Side-chain swaps in an antibody Fv modelled against a bacterial nucleotidyltransferase domain-containing protein

The surface covered by the binder was largely helical, bordered by loops and the edge of a strand, and it mixed hydrophobic side chains with charges of both signs. It belonged to a bacterial nucleotidyltransferase domain-containing protein, possibly represented here by a single domain. All structures and effects on binding were computed, and none was measured by experiment.

Target sequence: MLEGKEARQHVVEALRQALPDLLAVYGFGSRVHGTATPDSDWDLAILVPGKVDPARLWDLAGDLADVLGSTVDLVDLRAASTVLQYQVITTGERWWRRDSRADLYETAILSEKTALDEARAGLIGDILREGRVYGR

Starting Fv: VH: EVQLVESGGGLVQPGGSLRLSCAASGFTFSDYSMNWVRQAPGKGLEWVSYINSEGILTYYADSVKGRFTISRDNAKNSLYLQMNSLRAEDTAVYYCARGEGFPIGFFAMDHWGQGTLVTVSS VL: DIQLTQSPSSLSASVGDRVTITCQASQDISGPINWYQQKPGKAPKLLIYDISILQTGVPSRFSGSGSGTDFTFTISSLQPEDIATYYCQQVDLSLRWTFGGGTKVEIK

Co-folded model of the target and the binder:
Amino acid sequence: MLEGKEARQHVVEALRQALPDLLAVYGFGSRVHGTATPDSDWDLAILVPGKVDPARLWDLAGDLADVLGSTVDLVDLRAASTVLQYQVITTGERWWRRDSRADLYETAILSEKTALDEARAGLIGDILREGRVYGR
Amino acid sequence: EVQLVESGGGLVQPGGSLRLSCAASGFTFSDYSMNWVRQAPGKGLEWVSYINSEGILTYYADSVKGRFTISRDNAKNSLYLQMNSLRAEDTAVYYCARGEGFPIGFFAMDHWGQGTLVTVSS
Amino acid sequence: DIQLTQSPSSLSASVGDRVTITCQASQDISGPINWYQQKPGKAPKLLIYDISILQTGVPSRFSGSGSGTDFTFTISSLQPEDIATYYCQQVDLSLRWTFGGGTKVEIK
Repeated sequence: MLEGKEARQHVVEALRQALPDLLAVYGFGSRVHGTATPDSDWDLAILVPGKVDPARLWDLAGDLADVLGSTVDLVDLRAASTVLQYQVITTGERWWRRDSRADLYETAILSEKTALDEARAGLIGDILREGRVYGR
Repeated sequence: EVQLVESGGGLVQPGGSLRLSCAASGFTFSDYSMNWVRQAPGKGLEWVSYINSEGILTYYADSVKGRFTISRDNAKNSLYLQMNSLRAEDTAVYYCARGEGFPIGFFAMDHWGQGTLVTVSS
Repeated sequence: DIQLTQSPSSLSASVGDRVTITCQASQDISGPINWYQQKPGKAPKLLIYDISILQTGVPSRFSGSGSGTDFTFTISSLQPEDIATYYCQQVDLSLRWTFGGGTKVEIK
């Protein structure tokens, strides 16, 4: 069973060999926050320029789980929700990147999340003002 | 089959306004970011504006900022470009161009309409 | 702002020739380079995205490569239907899209 730095290095190398176009690898969740137990899942994300076949992704997660000794949840970052994308890049760790394309994708994710938050804040503010007026 | 059809081009005097439309079909419009790109007669391509799939995030080329407004109506599968304070240098064919089918798919423009001509002349 | 300089601005070649077009960025690019073909009187068509990946349905004679500031588009064996103007395009960290000036390809 691999742990810590050795587990991360194995994950990165295995994913790079399996996915020639890989741009970045991220860890997130309990394994990077120091709250993991031996039974905790490995939450991993990958960044690729194209699409990853879901069946291929599932097989890779299984292969990694065999070596890591726990379940692997392997996320295609570009296909994830904006909220999960933001969580991965702001609370997780980037274990590897190929080049600055990873930085551009992260910038785009932050821009999308900022715009979404500003739109929702406006709506929430309108609800609070209208509710206070009507609820007097 | 993916289709993008621009309309609303025409002849307009300097200082005038036009509204361009782009009707989308053959794909889930609300999943894609969209762009306007223009091409002056005999010249190269110039990016004009971007809008994300939700219609919340927009960007503009400096040459049009403050004069042009990009918008979309996902219920009508339509993209728009409101052009105000038009200048002679805005004369071009305007293309509607689809981005990538991801939340952050703004790097490439994978499908283009046929374009609509805008002529700004006295 | 990042400028893209394409070279050459035009070229003539024979059917079957290898054609190479370069696209040079004014500074290191953080984003991908994409390549478009525009045939006379037609809208642009995406051929290659993210430096080297062929769009679906694009013939394998087209290819792209490069890194940093220097990018190359190649037609391995020029065909009559490849008469067009070719454009490179990028998006940078300031989220601005830029096209190169274009390269017109003609048959001798």

Residues were numbered sequentially along each chain, not by an antibody convention. Each candidate was made from the incumbent, the best design up to that point, and compared with it.

(1) With heavy-chain E54->I and light-chain D50->L, the predicted bond with the target was far weaker than in the incumbent. Heavy-chain E54 in CDR-H2 had lain near the like charge of target E112, while light-chain D50 in CDR-L2 had packed against target P49 and R101 and formed a salt bridge with the latter. The candidate could not be placed reliably. Losing the salt bridge may have outweighed any relief of repulsion, although the swaps were not separated.

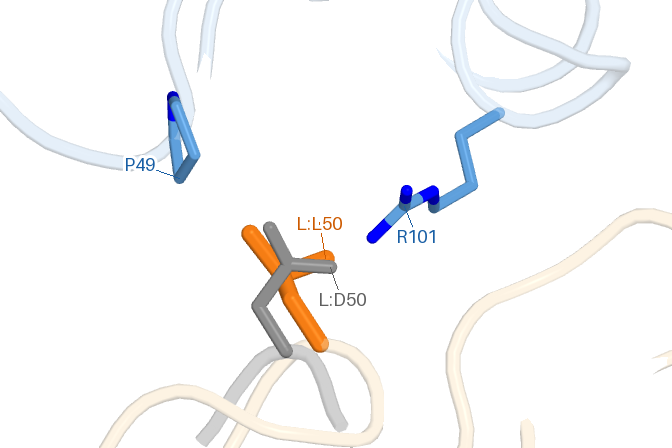
Light-chain D50->L beside target P49 and R101, with the old side chain gray, the new one orange and target residues blue. The close-ups each come from a single predicted structure, whose polar contacts are dashed; a bond that most other predictions lack is treated as absent in the text.

(2) Predicted affinity for the candidate carrying heavy-chain F102->Y and light-chain L93->F went up. In CDR-H3, the phenylalanine had rested on target R78. The tyrosine, with its added hydroxyl, lay against target K51 and A79 and hydrogen-bonded to D76 and the backbone of V52. In CDR-L3, light-chain F93 kept the leucine's contacts with target D103 and L104. Either the new polar bonds or the broader ring could have helped, and both swaps were carried forward.

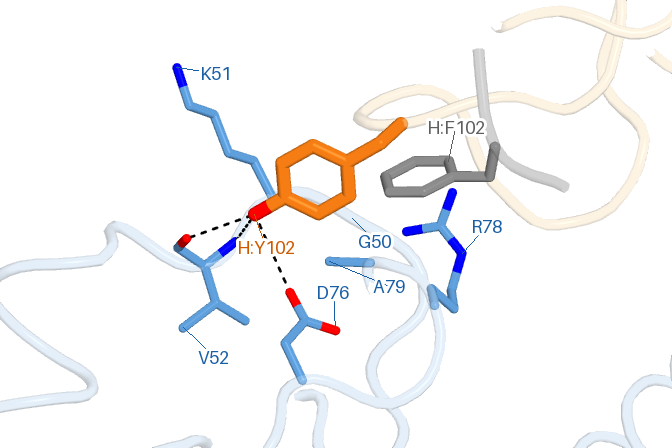
Heavy-chain F102->Y with target G50, K51, V52, D76, R78 and A79.

(3) Computed against the incumbent, heavy-chain F106->D was essentially flat for binding. This CDR-H3 ring had packed against target L23 and P49, whereas the aspartate only grazed target R78. The backbone of neighbouring heavy-chain G105 gained a hydrogen bond to that arginine, perhaps offsetting the lost packing. The incumbent was retained.

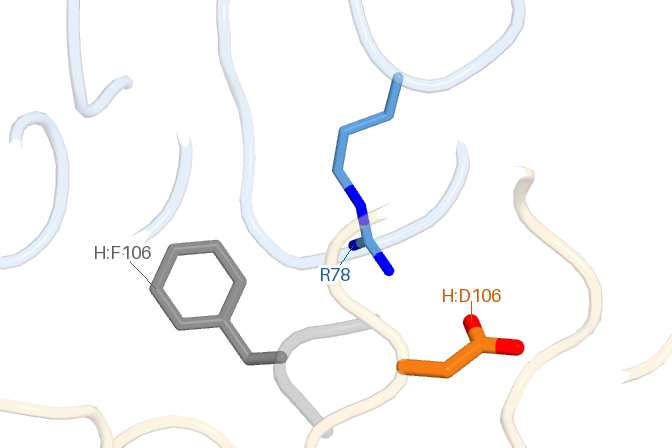
Heavy-chain F106->D near target R78, with the old binder laid onto the new pose.

(4) When introduced together, heavy-chain Y50->F and F107->V severely impaired predicted binding. Heavy-chain Y50 had only brushed target E112, but F107 in CDR-H3 had lain across target L104, Y105 and A108. Neither replacement held a steady contact. Heavy-chain L57 and Y59 lost their contacts with target S111, and light-chain D50 gave up its packing on target R101 while gaining a salt bridge to R78. Valine was plausibly too short for the hydrophobic patch, allowing the Fv to shift.

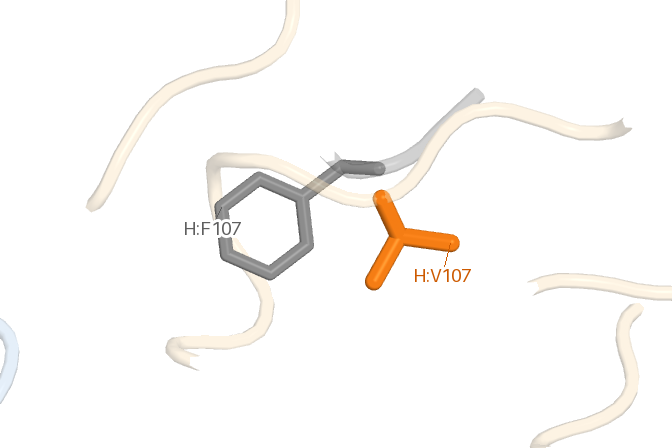
Heavy-chain F107->V, with the old binder laid onto the new pose and no target residue close enough to be drawn.

(5) In the candidate with light-chain I53->P and L95->I, the modelled bond with the target was much weaker. Light-chain I53 in CDR-L2 had packed against target D21 and P49, and L95 in CDR-L3 against target A108. No dependable arrangement of the complex emerged. Proline restricts the backbone and isoleucine branches close to it, so either might have distorted its loop.

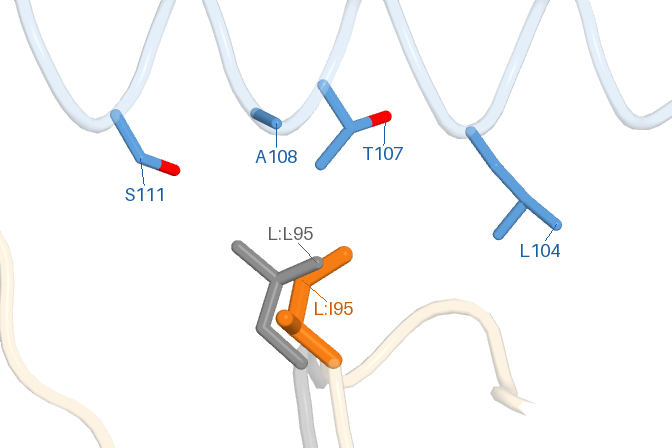
Light-chain L95->I with target L104, T107, A108 and S111.

(6) Predicted affinity for the light-chain G31->A and L95->G candidate fell sharply. Light-chain G31 in CDR-L1 had sat at the margin of target S100 and R101, and L95 had covered target A108. The binding mode became uncertain. Removing the leucine side chain may have left a gap against the helix, or the added methyl may have crowded CDR-L1.

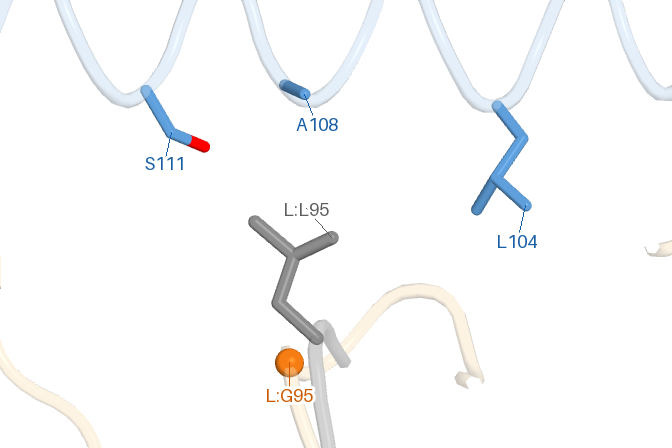
Light-chain L95->G with target L104, A108 and S111.

(7) The computed outcome of heavy-chain Y50->F with Y102->F was about level with the incumbent. Heavy-chain F50 made no lasting contact where the tyrosine had skimmed target E112. Heavy-chain F102 lost the hydrogen bonds to target V52 and D76 and the packing on K51 and A79, and only grazed R78. Neither hydroxyl therefore seemed essential, which pointed indirectly to heavy-chain F107->V as the cost in candidate 4 and light-chain L93->F as the benefit in candidate 2. Neither swap was kept.

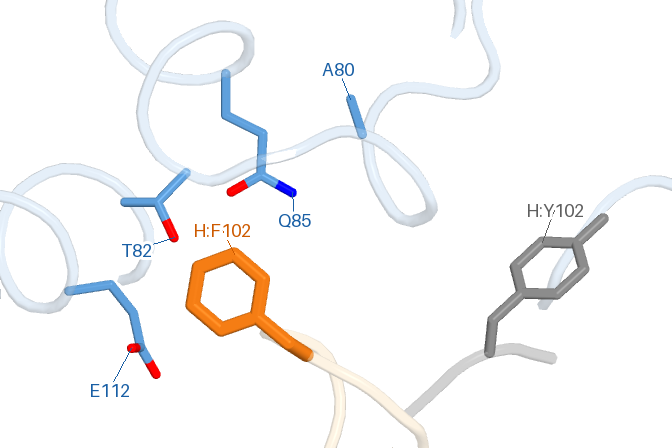
Heavy-chain Y102->F with target A80, T82, Q85 and E112, the old binder laid onto the new pose.

(8) Introduced alone, heavy-chain N52->R greatly impaired modelled binding. The CDR-H2 asparagine had packed against target E112. Arginine preserved that contact and added a salt bridge, while heavy-chain Y59 lost its hydrogen bond to target S111. These contacts did not account for so large a decline, although the long side chain may have fitted poorly despite its complementary charge.

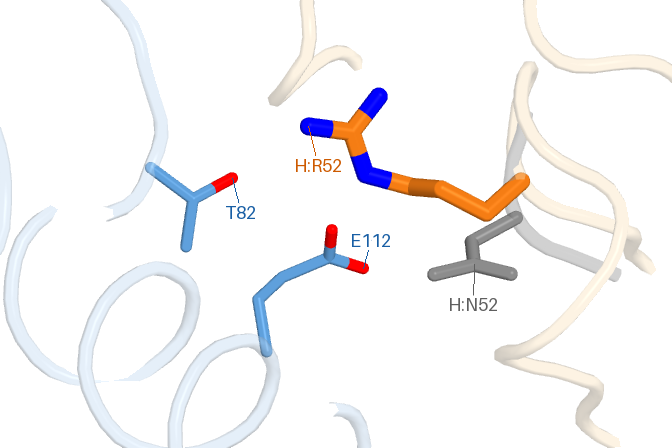
Heavy-chain N52->R with target T82 and E112.

(9) With heavy-chain I104->T and light-chain I53->L, the predicted bond was stronger than in the incumbent. The CDR-H3 isoleucine had scarcely reached target R78, whereas the threonine hydrogen-bonded to it through the backbone. Light-chain L53 preserved the packing on target D21 and P49, and heavy-chain Y50 gained a hydrogen bond to target E112. A smaller, polar residue may have let the loop settle against the arginine, though neither swap was tested alone. This candidate became the incumbent.

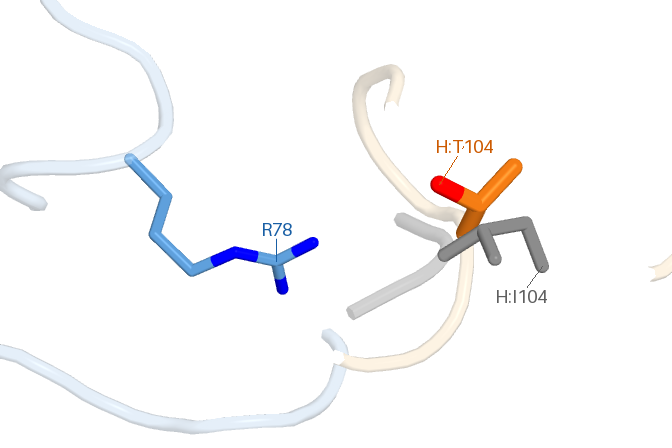
Heavy-chain I104->T beside target R78.

(10) Predicted affinity went down steeply with heavy-chain F107->L and light-chain V91->M. Heavy-chain F107 had spanned target L104, Y105 and A108, while light-chain V91 in CDR-L3 had been at the fringe of target L104. The complex could not be modelled with confidence. As in candidate 4, an aliphatic residue may have been a poor substitute for the ring, but crowding by methionine could not be excluded.

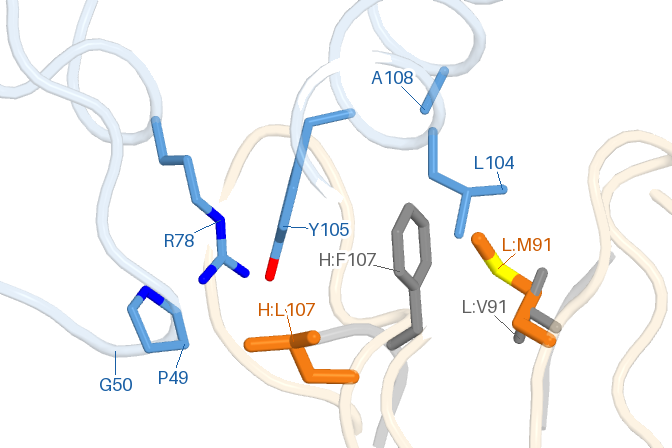
Heavy-chain F107->L and light-chain V91->M with target P49, G50, R78, L104, Y105 and A108.

(11) Computed against the incumbent, heavy-chain T104->M with light-chain I51->W was strongly negative for binding. The threonine had provided a backbone hydrogen bond to target R78, and the CDR-L2 isoleucine had lightly touched target R101. No reliable placement was obtained. Both swaps added bulk, which may have disturbed the loops facing these arginines.

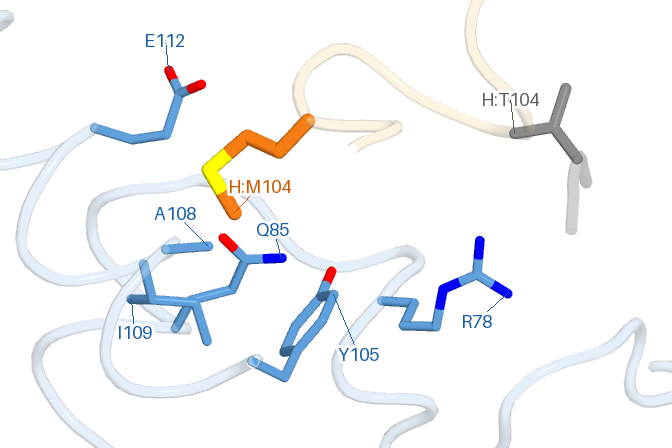
Heavy-chain T104->M with target R78, Q85, Y105, A108, I109 and E112, the candidate laid onto the earlier design's pose.

(12) When introduced into the light chain, P32->S and D50->S badly impaired predicted binding. Light-chain P32 in CDR-L1 had packed against target L104, and D50 had contacted target P49 and paired with R101. The Fv's position was left unresolved. Serine offers neither proline's rigidity nor aspartate's charge. Together with candidate 1, this suggested that the salt bridge mattered, although both tests included another swap.

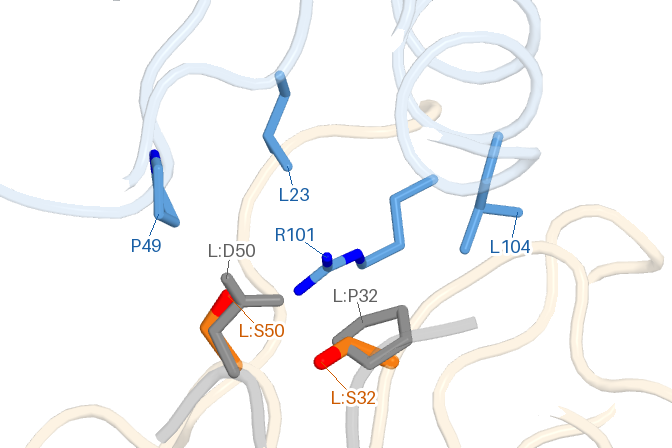
Light-chain D50->S and P32->S with target L23, P49, R101 and L104, the candidate laid onto the earlier design's pose.

(13) In the heavy-chain G101->T candidate, the computed bond with the target was far weaker. The glycine had just reached target R78, and threonine packed against target K51 instead. Further along CDR-H3, heavy-chain F106 lost target P49 and F107 lost target A108. The loop probably needed glycine's small size or backbone freedom to seat these rings.

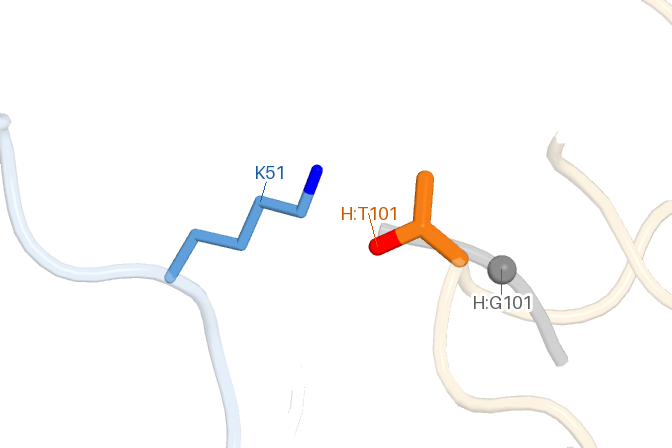
Heavy-chain G101->T beside target K51.

(14) Predicted affinity for heavy-chain N52->K with light-chain F93->N went down. Lysine kept the packing on target E112 and exchanged the asparagine's hydrogen bond for a salt bridge. Heavy-chain Y50 lost its hydrogen bond to the same glutamate, while F106 gained a backbone bond to target P49. Light-chain N93 only brushed target L104 and T107, where the ring had packed against D103 and L104. The lost packing may have contributed, as may a long cation in the place where arginine had fared poorly.

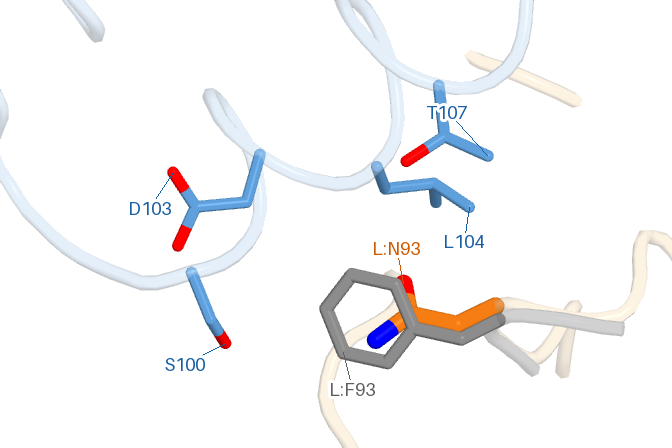
Light-chain F93->N with target S100, D103, L104 and T107.

(15) The computed effect of light-chain I51->L was heavily negative for binding. The isoleucine's marginal contact with target R101 disappeared, as did the hydrogen bond from heavy-chain Y50 to target E112, the packing of heavy-chain F107 on target A108, and that of light-chain S30 on target S100. Such scattered losses from a conservative swap suggested that the isoleucine shaped CDR-L2 and thereby the seating of the Fv.

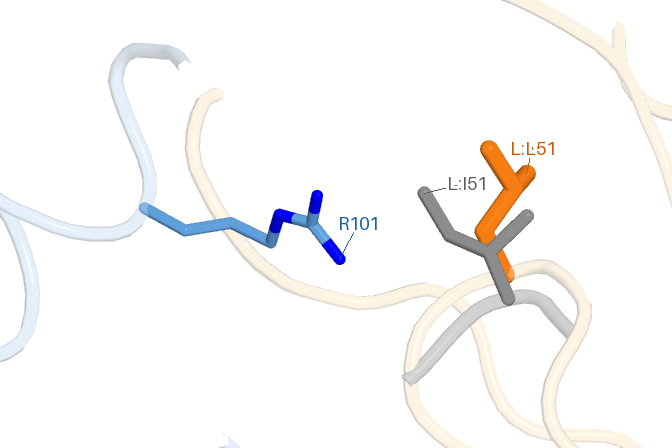
Light-chain I51->L near target R101.

(16) Introduced into the incumbent, heavy-chain I56->N improved predicted binding. The CDR-H2 isoleucine had packed against target A115, L116 and A119, whereas asparagine kept only A115, and light-chain S30 lost its packing on target S100. The contacts did not explain the gain, though a polar residue may have suited the edge of the interface. The swap was carried forward.

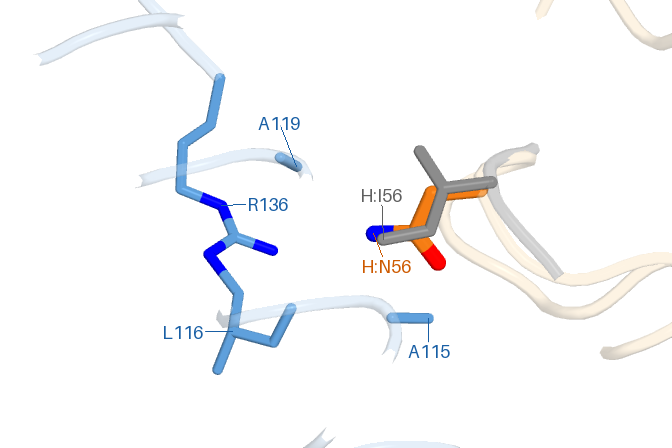
Heavy-chain I56->N with target A115, L116, A119 and R136.

(17) With heavy-chain P103->D and light-chain L95->F, the modelled bond was stronger than in the incumbent. The CDR-H3 aspartate packed against target K51 as proline had, without an evident salt bridge. Light-chain F95 added target L104 to the leucine's contacts with T107 and A108. The heavy-chain G101 backbone and T104 gained hydrogen bonds to target R78, and the light-chain S30 backbone to target S100. Heavy-chain Y50 and Y59 lost their bonds to target E112 and S111, respectively, and Y102 its packing on target K51. Fuller coverage of the helix and a readjusted CDR-H3 were both plausible causes, and both swaps were kept.

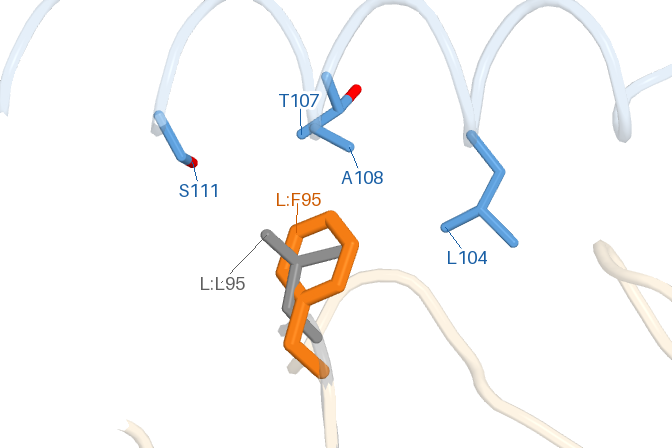
Light-chain L95->F with target L104, T107, A108 and S111.

Candidate 17 was the best design overall, with a confidently modelled interface and far better predicted binding than the starting Fv. It carried heavy-chain I56->N, F102->Y, P103->D and I104->T, and light-chain I53->L, L93->F and L95->F.

Final Fv: VH: EVQLVESGGGLVQPGGSLRLSCAASGFTFSDYSMNWVRQAPGKGLEWVSYINSEGNLTYYADSVKGRFTISRDNAKNSLYLQMNSLRAEDTAVYYCARGEGYDTGFFAMDHWGQGTLVTVSS VL: DIQLTQSPSSLSASVGDRVTITCQASQDISGPINWYQQKPGKAPKLLIYDISLLQTGVPSRFSGSGSGTDFTFTISSLQPEDIATYYCQQVDFSFRWTFGGGTKVEIK

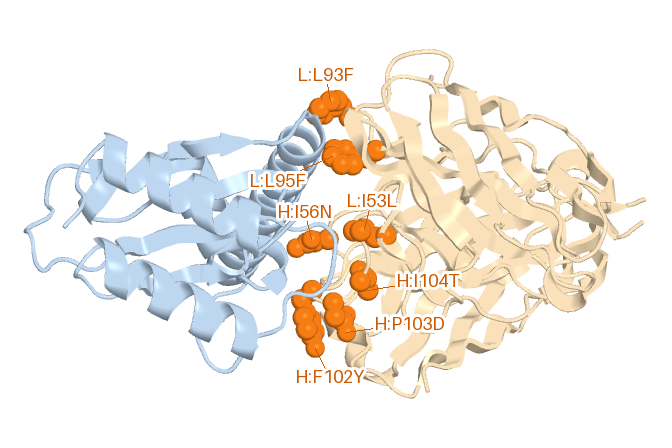
The final complex, with the target pale blue, the binder pale orange and side chains that differ from the start as orange spheres.

The predictions favored aromatic cover for the target helix around L104, Y105, T107 and A108, supplied by heavy-chain F107 and light-chain F93 and F95. They favored an acid, light-chain D50, opposite target R101, with backbone bonds from light-chain S30 alongside and light-chain L53 against target D21 and P49. Target R78 was best met by the salt bridge from heavy-chain E100 and hydrogen bonds from heavy-chain G101 and T104. Near target E112 and A115, asparagine was preferred at heavy-chain positions 52 and 56. Several of these preferences rested on paired swaps and remained inferences, while heavy-chain positions 50, 102 and 106 appeared more tolerant.

The clearest predicted liabilities, each tested alone, were arginine at heavy-chain 52, threonine in place of heavy-chain G101, and leucine in place of light-chain I51. Paired swaps also argued against shrinking heavy-chain F107 or neutralizing light-chain D50. On this surface, the predictions favored preserving the residues that appeared to shape the loops over adding a charge pair wherever one could form.